A leucine on one helix of the regulatory protein RecX from Stella offers a binder a greasy foothold, with a glutamate and an asparagine close beside it.

The target sequence is: MRAAPARLAGATGGTMDGSVATSSDTGKKRFADLVRLHAQKAKFITREQEIKLLEEGLNRYDMSLADSRNIVRGVADEMAVTLERDVDSAATAILRGFATKRRNKIRKGEFEQAVAFYRLQAENSLSETEIRRRVKMIMENNDWKPKRAGLIVRSRRWYRSIKVD

The starting design, a 70-residue minibinder, is: NGEAEEVLRFMEEQVRASSLPEEIKEELIEAAKRAIAGAGRRPRRIRPFMIRGLLIALFDAEAELERRRQ

Here is the predicted structure of the unmutated complex.
Amino acid sequence: MRAAPARLAGATGGTMDGSVATSSDTGKKRFADLVRLHAQKAKFITREQEIKLLEEGLNRYDMSLADSRNIVRGVADEMAVTLERDVDSAATAILRGFATKRRNKIRKGEFEQAVAFYRLQAENSLSETEIRRRVKMIMENNDWKPKRAGLIVRSRRWYRSIKVD
Amino acid sequence: NGEAEEVLRFMEEQVRASSLPEEIKEELIEAAKRAIAGAGRRPRRIRPFMIRGLLIALFDAEAELERRRQ
């Protein structure tokens, strides 16, 4: 029933009508302030946090998805905060480089390099378990397989032991 | 119903305004229609539930497209 944002601010001209434009600009400004609050607390915004922020923009601030995404990106850039989405993309590129060399197989050491990259970017915002889960999911989503490891008994246990939900 | 139709219309607007390929847009819109039809009688609140699902689906679609470009 909150389908009447103009009723809140629609008494005067704004977006084409002063009140609507004021309401829209005010909503964007308030949403940007919300994003800044999150960005102040950490140098890293997880995928789940970004989705939550966008949900707030759409539901609470009556914004379009495009505007909400532009504001999140803009504030993150302004405050030098890393979005996990960008880290995921970069880690994917790292793993793809390894997979291309080995017919879609990833060595344990190569996996650990991607984990180390992710860990550096996350700046303590994710636990080691959470990071390993994300890197494993990147491999699963791209059909990259673990290469057997071990000096005497070569197995994929190092990969299978990583729990995923 | 009025609320469900309004939510679907909003979701279609957001999807269609995206830069996703048309076939992905249609898949998302069709999935939204099925989700609304299958929401049954009493989702906790249909709008927040559907919007969260849409955002997750959009993130997944965009990630998949970025992987293809690499």

That leucine, target L58, forms a hydrophobic patch with target I51, L54 and L65, bordered by the polar R47, E55, N59 and R69. The binder meets it mainly with helix 3. Every structure and outcome here is a computed prediction, with no measurement behind it.

Mutations always refer to the binder. Each variant is made from, and compared with, the reference: the best design so far, replaced only when a variant ranks higher.

What happens when Q becomes I at position 14, in helix 1?

Prediction: Predicted binding is essentially unchanged. The glutamine hydrogen-bonds to the backbone of target L65, whereas isoleucine rests against target L58, and binder I56 gains contact with target I51. The new packing may offset the lost bond. The reference keeps Q14.

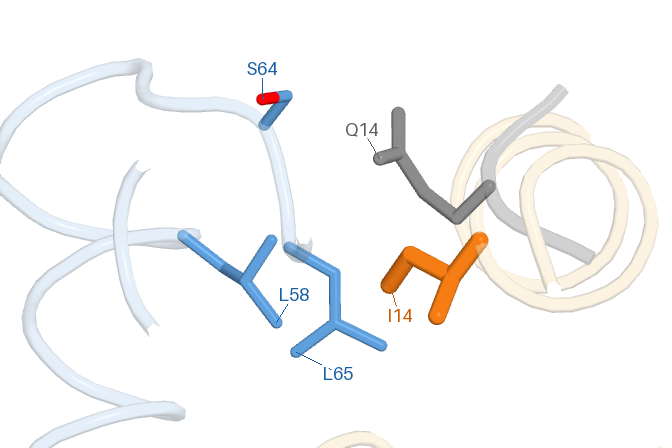
Q to I at position 14, with the old side chain gray, the new one orange, and target L58, S64 and L65 blue. These views use one predicted model apiece and draw its polar contacts as dashes; the text follows the consensus of the predictions, so the two can differ.

How about F to L at position 59, in helix 3?

Prediction: The variant ranks lower. The phenylalanine lies against target R47, E50, I51 and L54, and with leucine the binder cannot be placed reliably. Leucine is hydrophobic too, but probably covers too little of this surface.

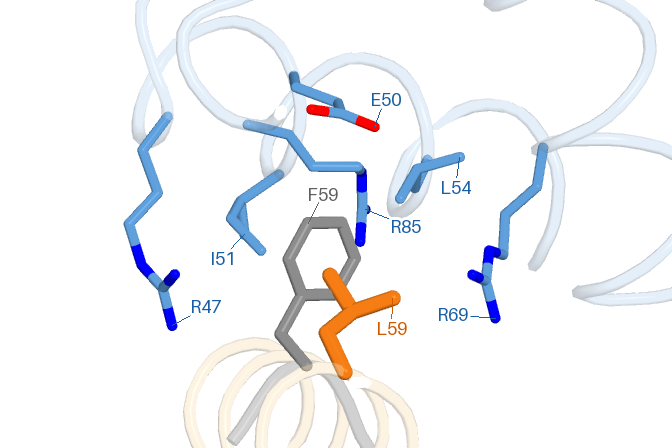
F to L at position 59, beside target R47, E50, I51 and L54.

And F to A at position 59?

Prediction: The modelled interaction gets weaker. Only a methyl group remains where the ring meets the target helix, and the pose is again uncertain. Both replacements suggest a need for a large side chain, perhaps an aromatic one.

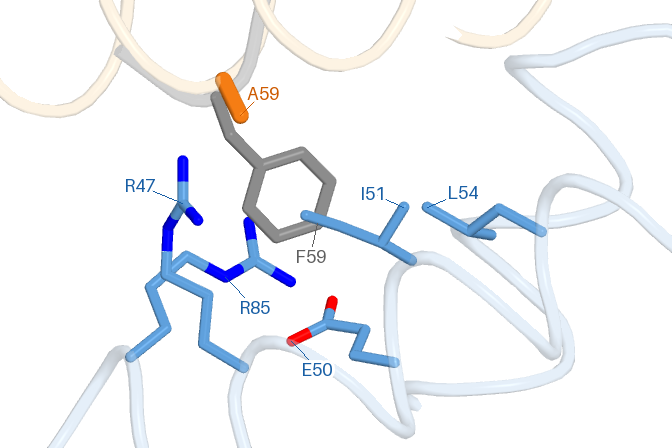
F to A at position 59, overlaid on the reference pose near target R47, E50, I51 and L54.

What follows from I to T at position 51 with D to W at position 60, both in helix 3?

Prediction: Predicted binding is reduced, and no dependable pose emerges. In the reference, binder I51 contacts target L58 and N59, while binder D60 forms a salt bridge with target R47. Threonine offers less nonpolar surface and tryptophan lacks the charge, so either could be responsible.

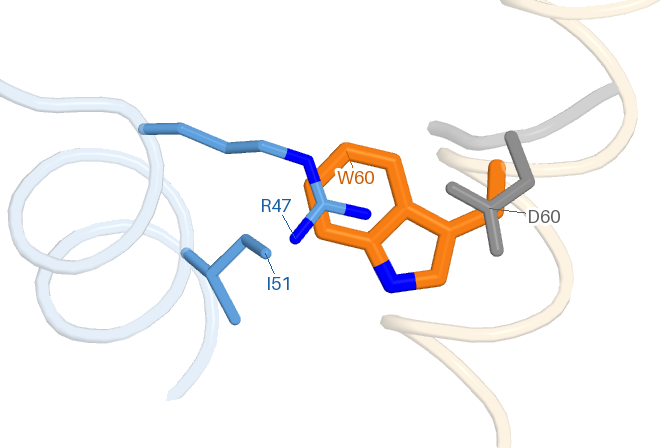
D to W at position 60, overlaid on the reference pose near target R47 and I51.

What if F becomes N at position 10, in helix 1, and P becomes Q at position 48, in helix 3?

Prediction: The predicted effect is negative. Binder F10 only grazes target L58 and M63, as binder P48 does target E55 and N59, yet the variant has no clear placement. Such light contacts do not explain the loss.

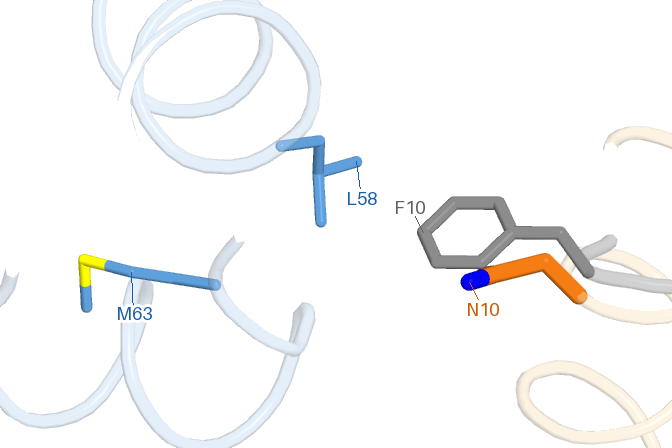
F to N at position 10, overlaid on the reference pose near target L58 and M63.

What does A to E at position 63, in helix 3, do?

Prediction: It is predicted to boost binding. Alanine has no consistent partner, but glutamate forms a salt bridge with target R47, and the binder shifts. Lying one turn from binder D60, it plausibly gives that arginine a second negative charge to pair with. E63 is carried forward.

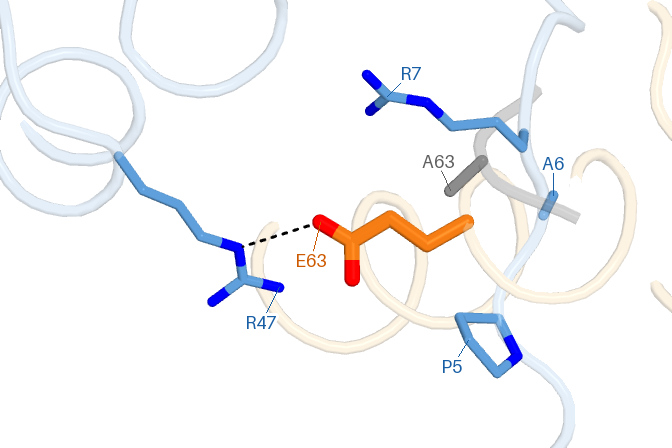
A to E at position 63, with target P5, A6, R7 and R47.

How does R to K at position 47 fare alongside L to V at position 65, both in helix 3?

Prediction: This pair ranks far lower, with an unreliable pose. Binder R47 hydrogen-bonds to target N59 and the backbone of target L58, while binder L65 has no lasting target contact. The arginine is the likelier cause, though the pair cannot establish that.

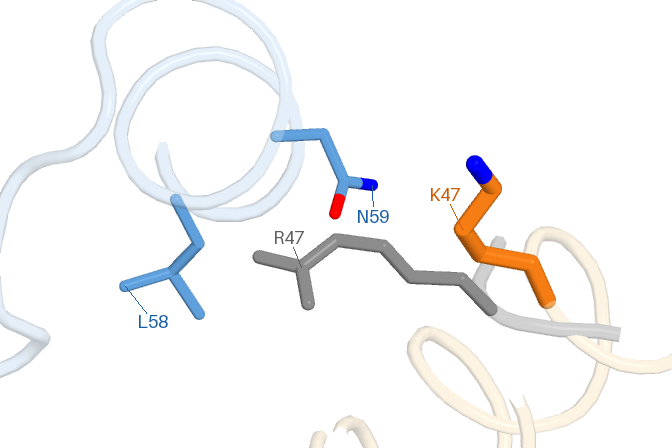
R to K at position 47, overlaid on the reference pose near target L58 and N59.

What about R to K at position 47 alone?

Prediction: Predicted binding is sharply reduced, so this mutation suffices for a large loss. Lysine keeps the positive charge, yet the placement is doubtful. Target L58 and N59 seem to need arginine's longer reach and multiple hydrogen-bond donors.

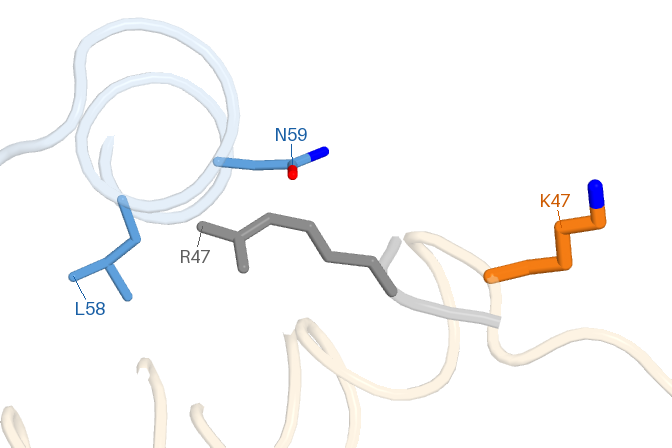
R to K at position 47, beside target L58 and N59.

What comes of F to M at position 10 with A to I at position 39, in a loop?

Prediction: The modelled interaction gets much weaker. In this reference, binder F10 presses against target L58, and binder A39 has no regular target partner. The variant lacks a trustworthy pose, which could reflect the missing ring, a bulkier loop or both.

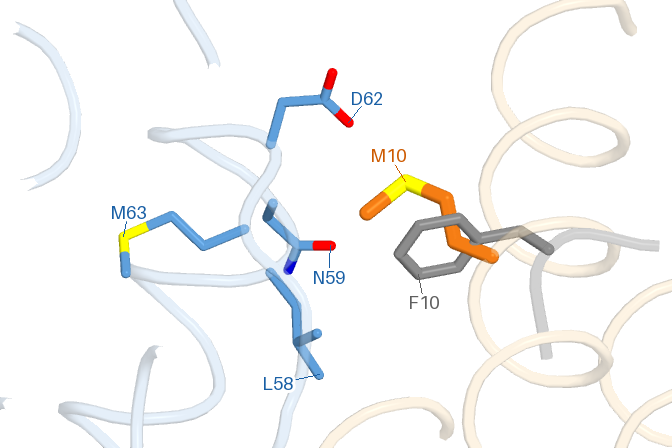
F to M at position 10, with target L58, N59, D62 and M63.

Where does Q to D at position 14 lead?

Prediction: It ranks lower and leaves the docking uncertain. Aspartate is shorter than glutamine and has no side-chain donor, so it probably loses the bond to the backbone of target L65. Unlike isoleucine, it offers little packing in exchange.

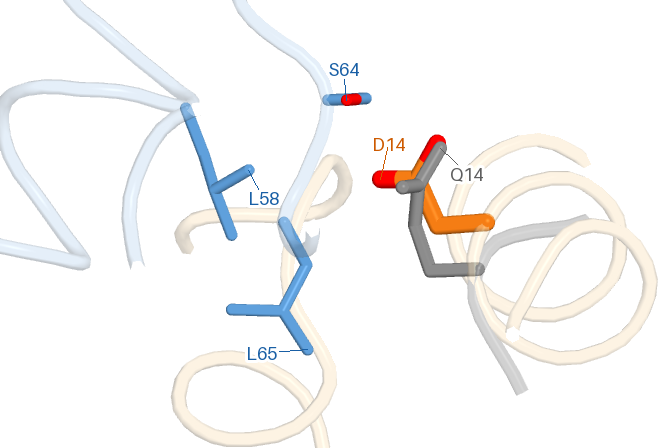
Q to D at position 14, overlaid on the reference pose near target L58, S64 and L65.

What should we expect from R to P at position 41, in a loop, with R to K at position 68, in helix 3?

Prediction: Predicted binding is improved. Neither position holds a steady target contact before or after, but the pose moves and binder I51 gains packing against target N59 relative to the reference. Proline may stiffen the loop, although neither mutation can be credited alone. Both enter the reference.

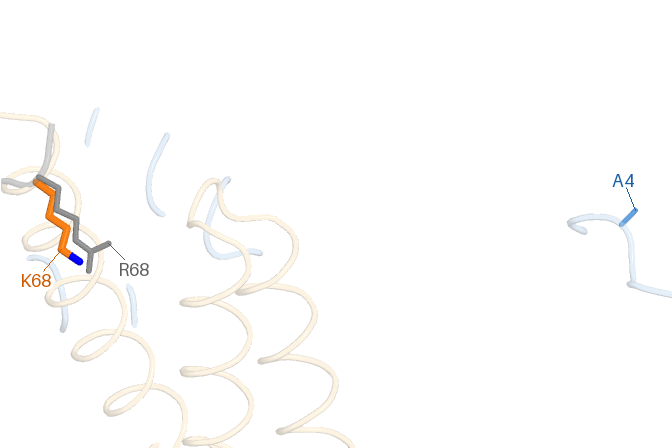
R to K at position 68, with target A4.

What is the effect of I to V at position 51?

Prediction: It is predicted to diminish binding greatly. The isoleucine fits against target E55, L58 and N59, while valine, just one carbon smaller, yields no convincing pose. A snug fit appears to matter, consistent with the earlier variant containing threonine here.

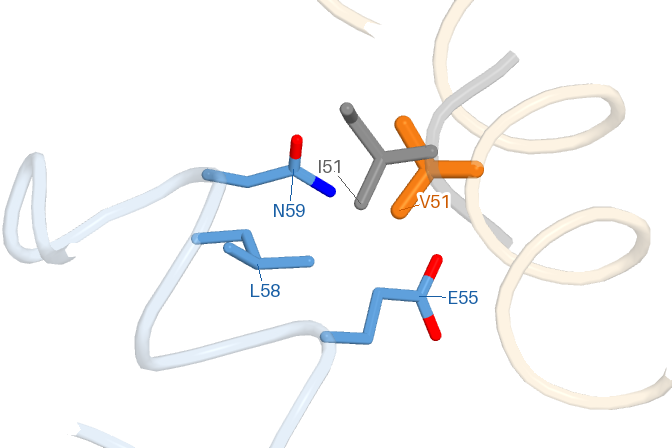
I to V at position 51, beside target E55, L58 and N59.

And L to I at position 58, in the binder's helix 3?

Prediction: The modelled interaction gets much stronger. Leucine brushes target L65, and isoleucine brushes target L65 and R69, too small a difference to explain the gain. Branching nearer the backbone might adjust how the helix sits. The new reference carries I58.

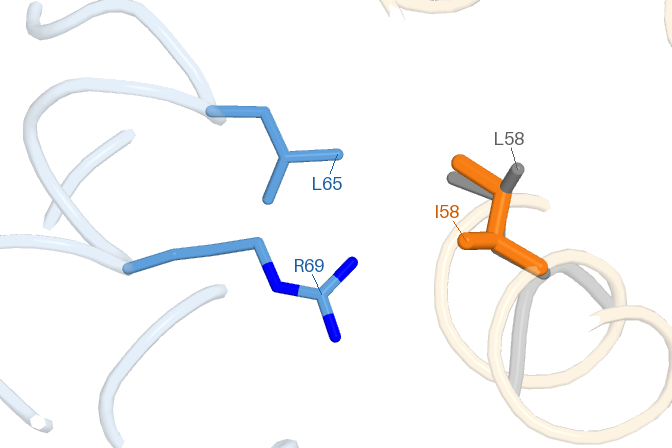
L to I at position 58, beside target L65 and R69.

What happens when Q to D at position 14 joins R to K at position 47?

Prediction: The predicted effect is strongly negative. Binder Q14 now lies against target S64 and L65 and bonds to the latter's backbone, while binder R47 bonds to target L58 and N59. The variant's placement is unresolved, plausibly because both polar anchors are disturbed.

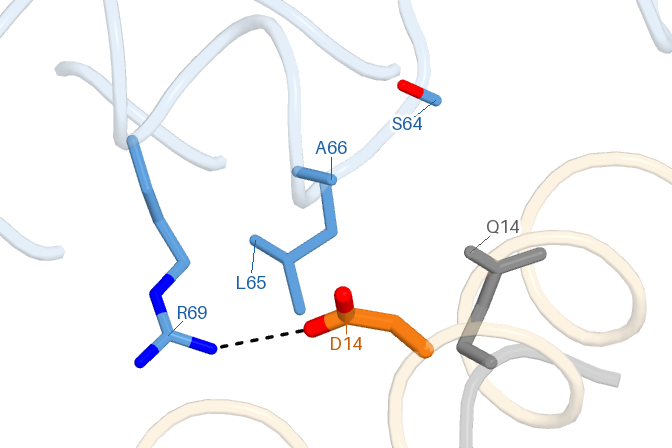
Q to D at position 14, with target S64, L65, A66 and R69.

How does this reference respond to Q to D at position 14 by itself?

Prediction: The variant ranks far lower, a larger drop than this mutation causes earlier. No reliable pose remains. With glutamine now providing packing at target S64 and L65 as well as a hydrogen bond, there may be more to lose.

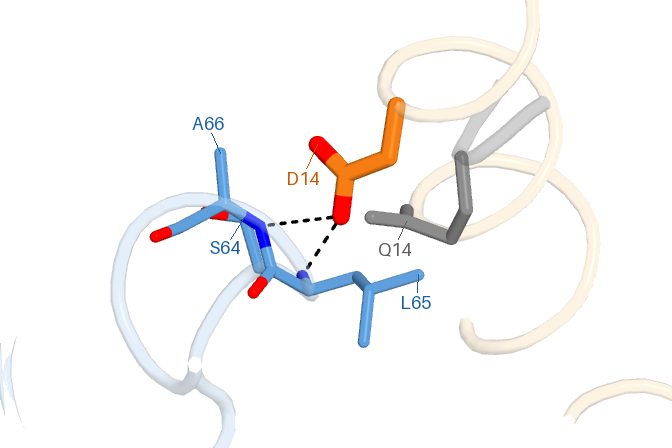
Q to D at position 14, beside target S64, L65 and A66.

And how does it respond to R to K at position 47 by itself?

Prediction: Once more, predicted binding is greatly reduced. Lysine merely skims target L58 and N59, where arginine makes hydrogen bonds, and the distant bond from binder E66 to target S89 also disappears. The arginine may help seat the whole helix.

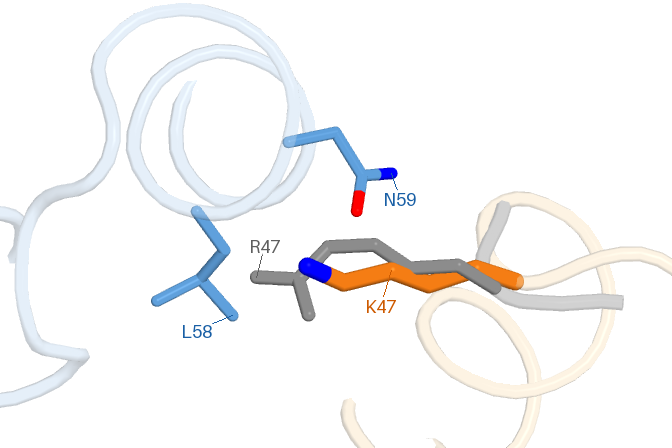
R to K at position 47, with target L58 and N59.

What does F to M at position 10 do on its own?

Prediction: The modelled interaction becomes far weaker. Phenylalanine leans on target L58, and with methionine the binder's position is uncertain. A flexible chain seems a poor substitute for the flat, rigid ring, which fits both earlier paired variants at this position.

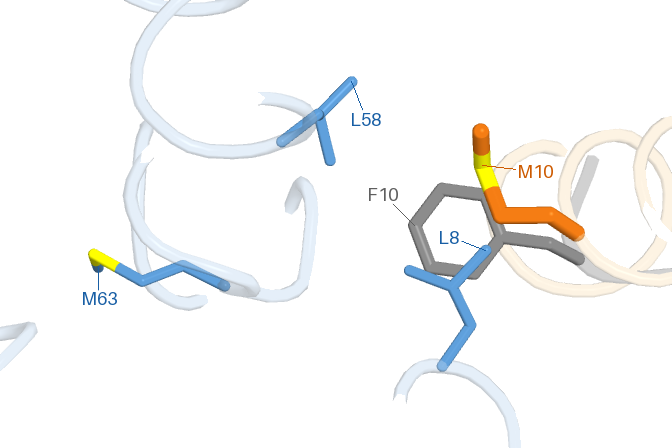
F to M at position 10, with target L8, L58 and M63.

The best design overall ranks far higher than the start and has a confidently predicted interface. It carries R to P at position 41, L to I at position 58, A to E at position 63 and R to K at position 68.

Its sequence is: NGEAEEVLRFMEEQVRASSLPEEIKEELIEAAKRAIAGAGPRPRRIRPFMIRGLLIAIFDAEEELERKRQ

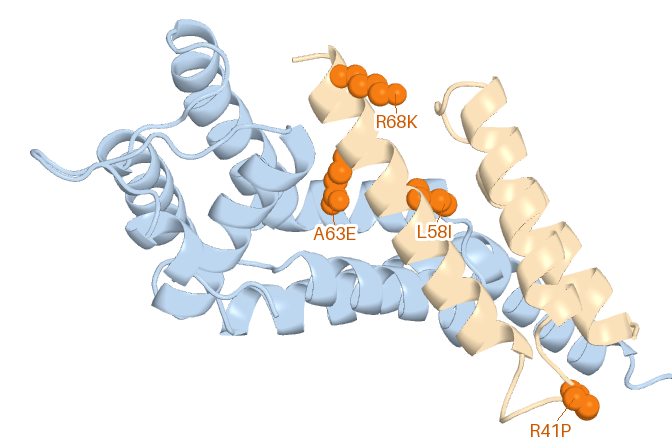
The final complex, with the target pale blue, the binder pale orange and side chains that differ from the start as orange spheres.

So what does RecX want from a binder? The predictions favor a close-fitting hydrophobic centre: binder F10 and I51 on target L58, binder L55 across the patch, and the ring of binder F59 over target I51 and L54. Beside these, they favor hydrogen bonds from binder R47 to target L58 and N59, and from binder Q14 to target L65, although isoleucine at position 14 does about as well in the starting design.

Around the rim, the modelled interface pairs opposite charges: binder D60 and E63 with target R47, binder E62 with target R69 and R85, and binder R52 with target E55. Of these, only E63 is tested alone. The predictions also favor keeping binder I58, and P41 together with K68, for reasons the contacts leave open. They argue against smaller side chains at binder positions 51 and 59, methionine at 10, aspartate at 14 and lysine at 47.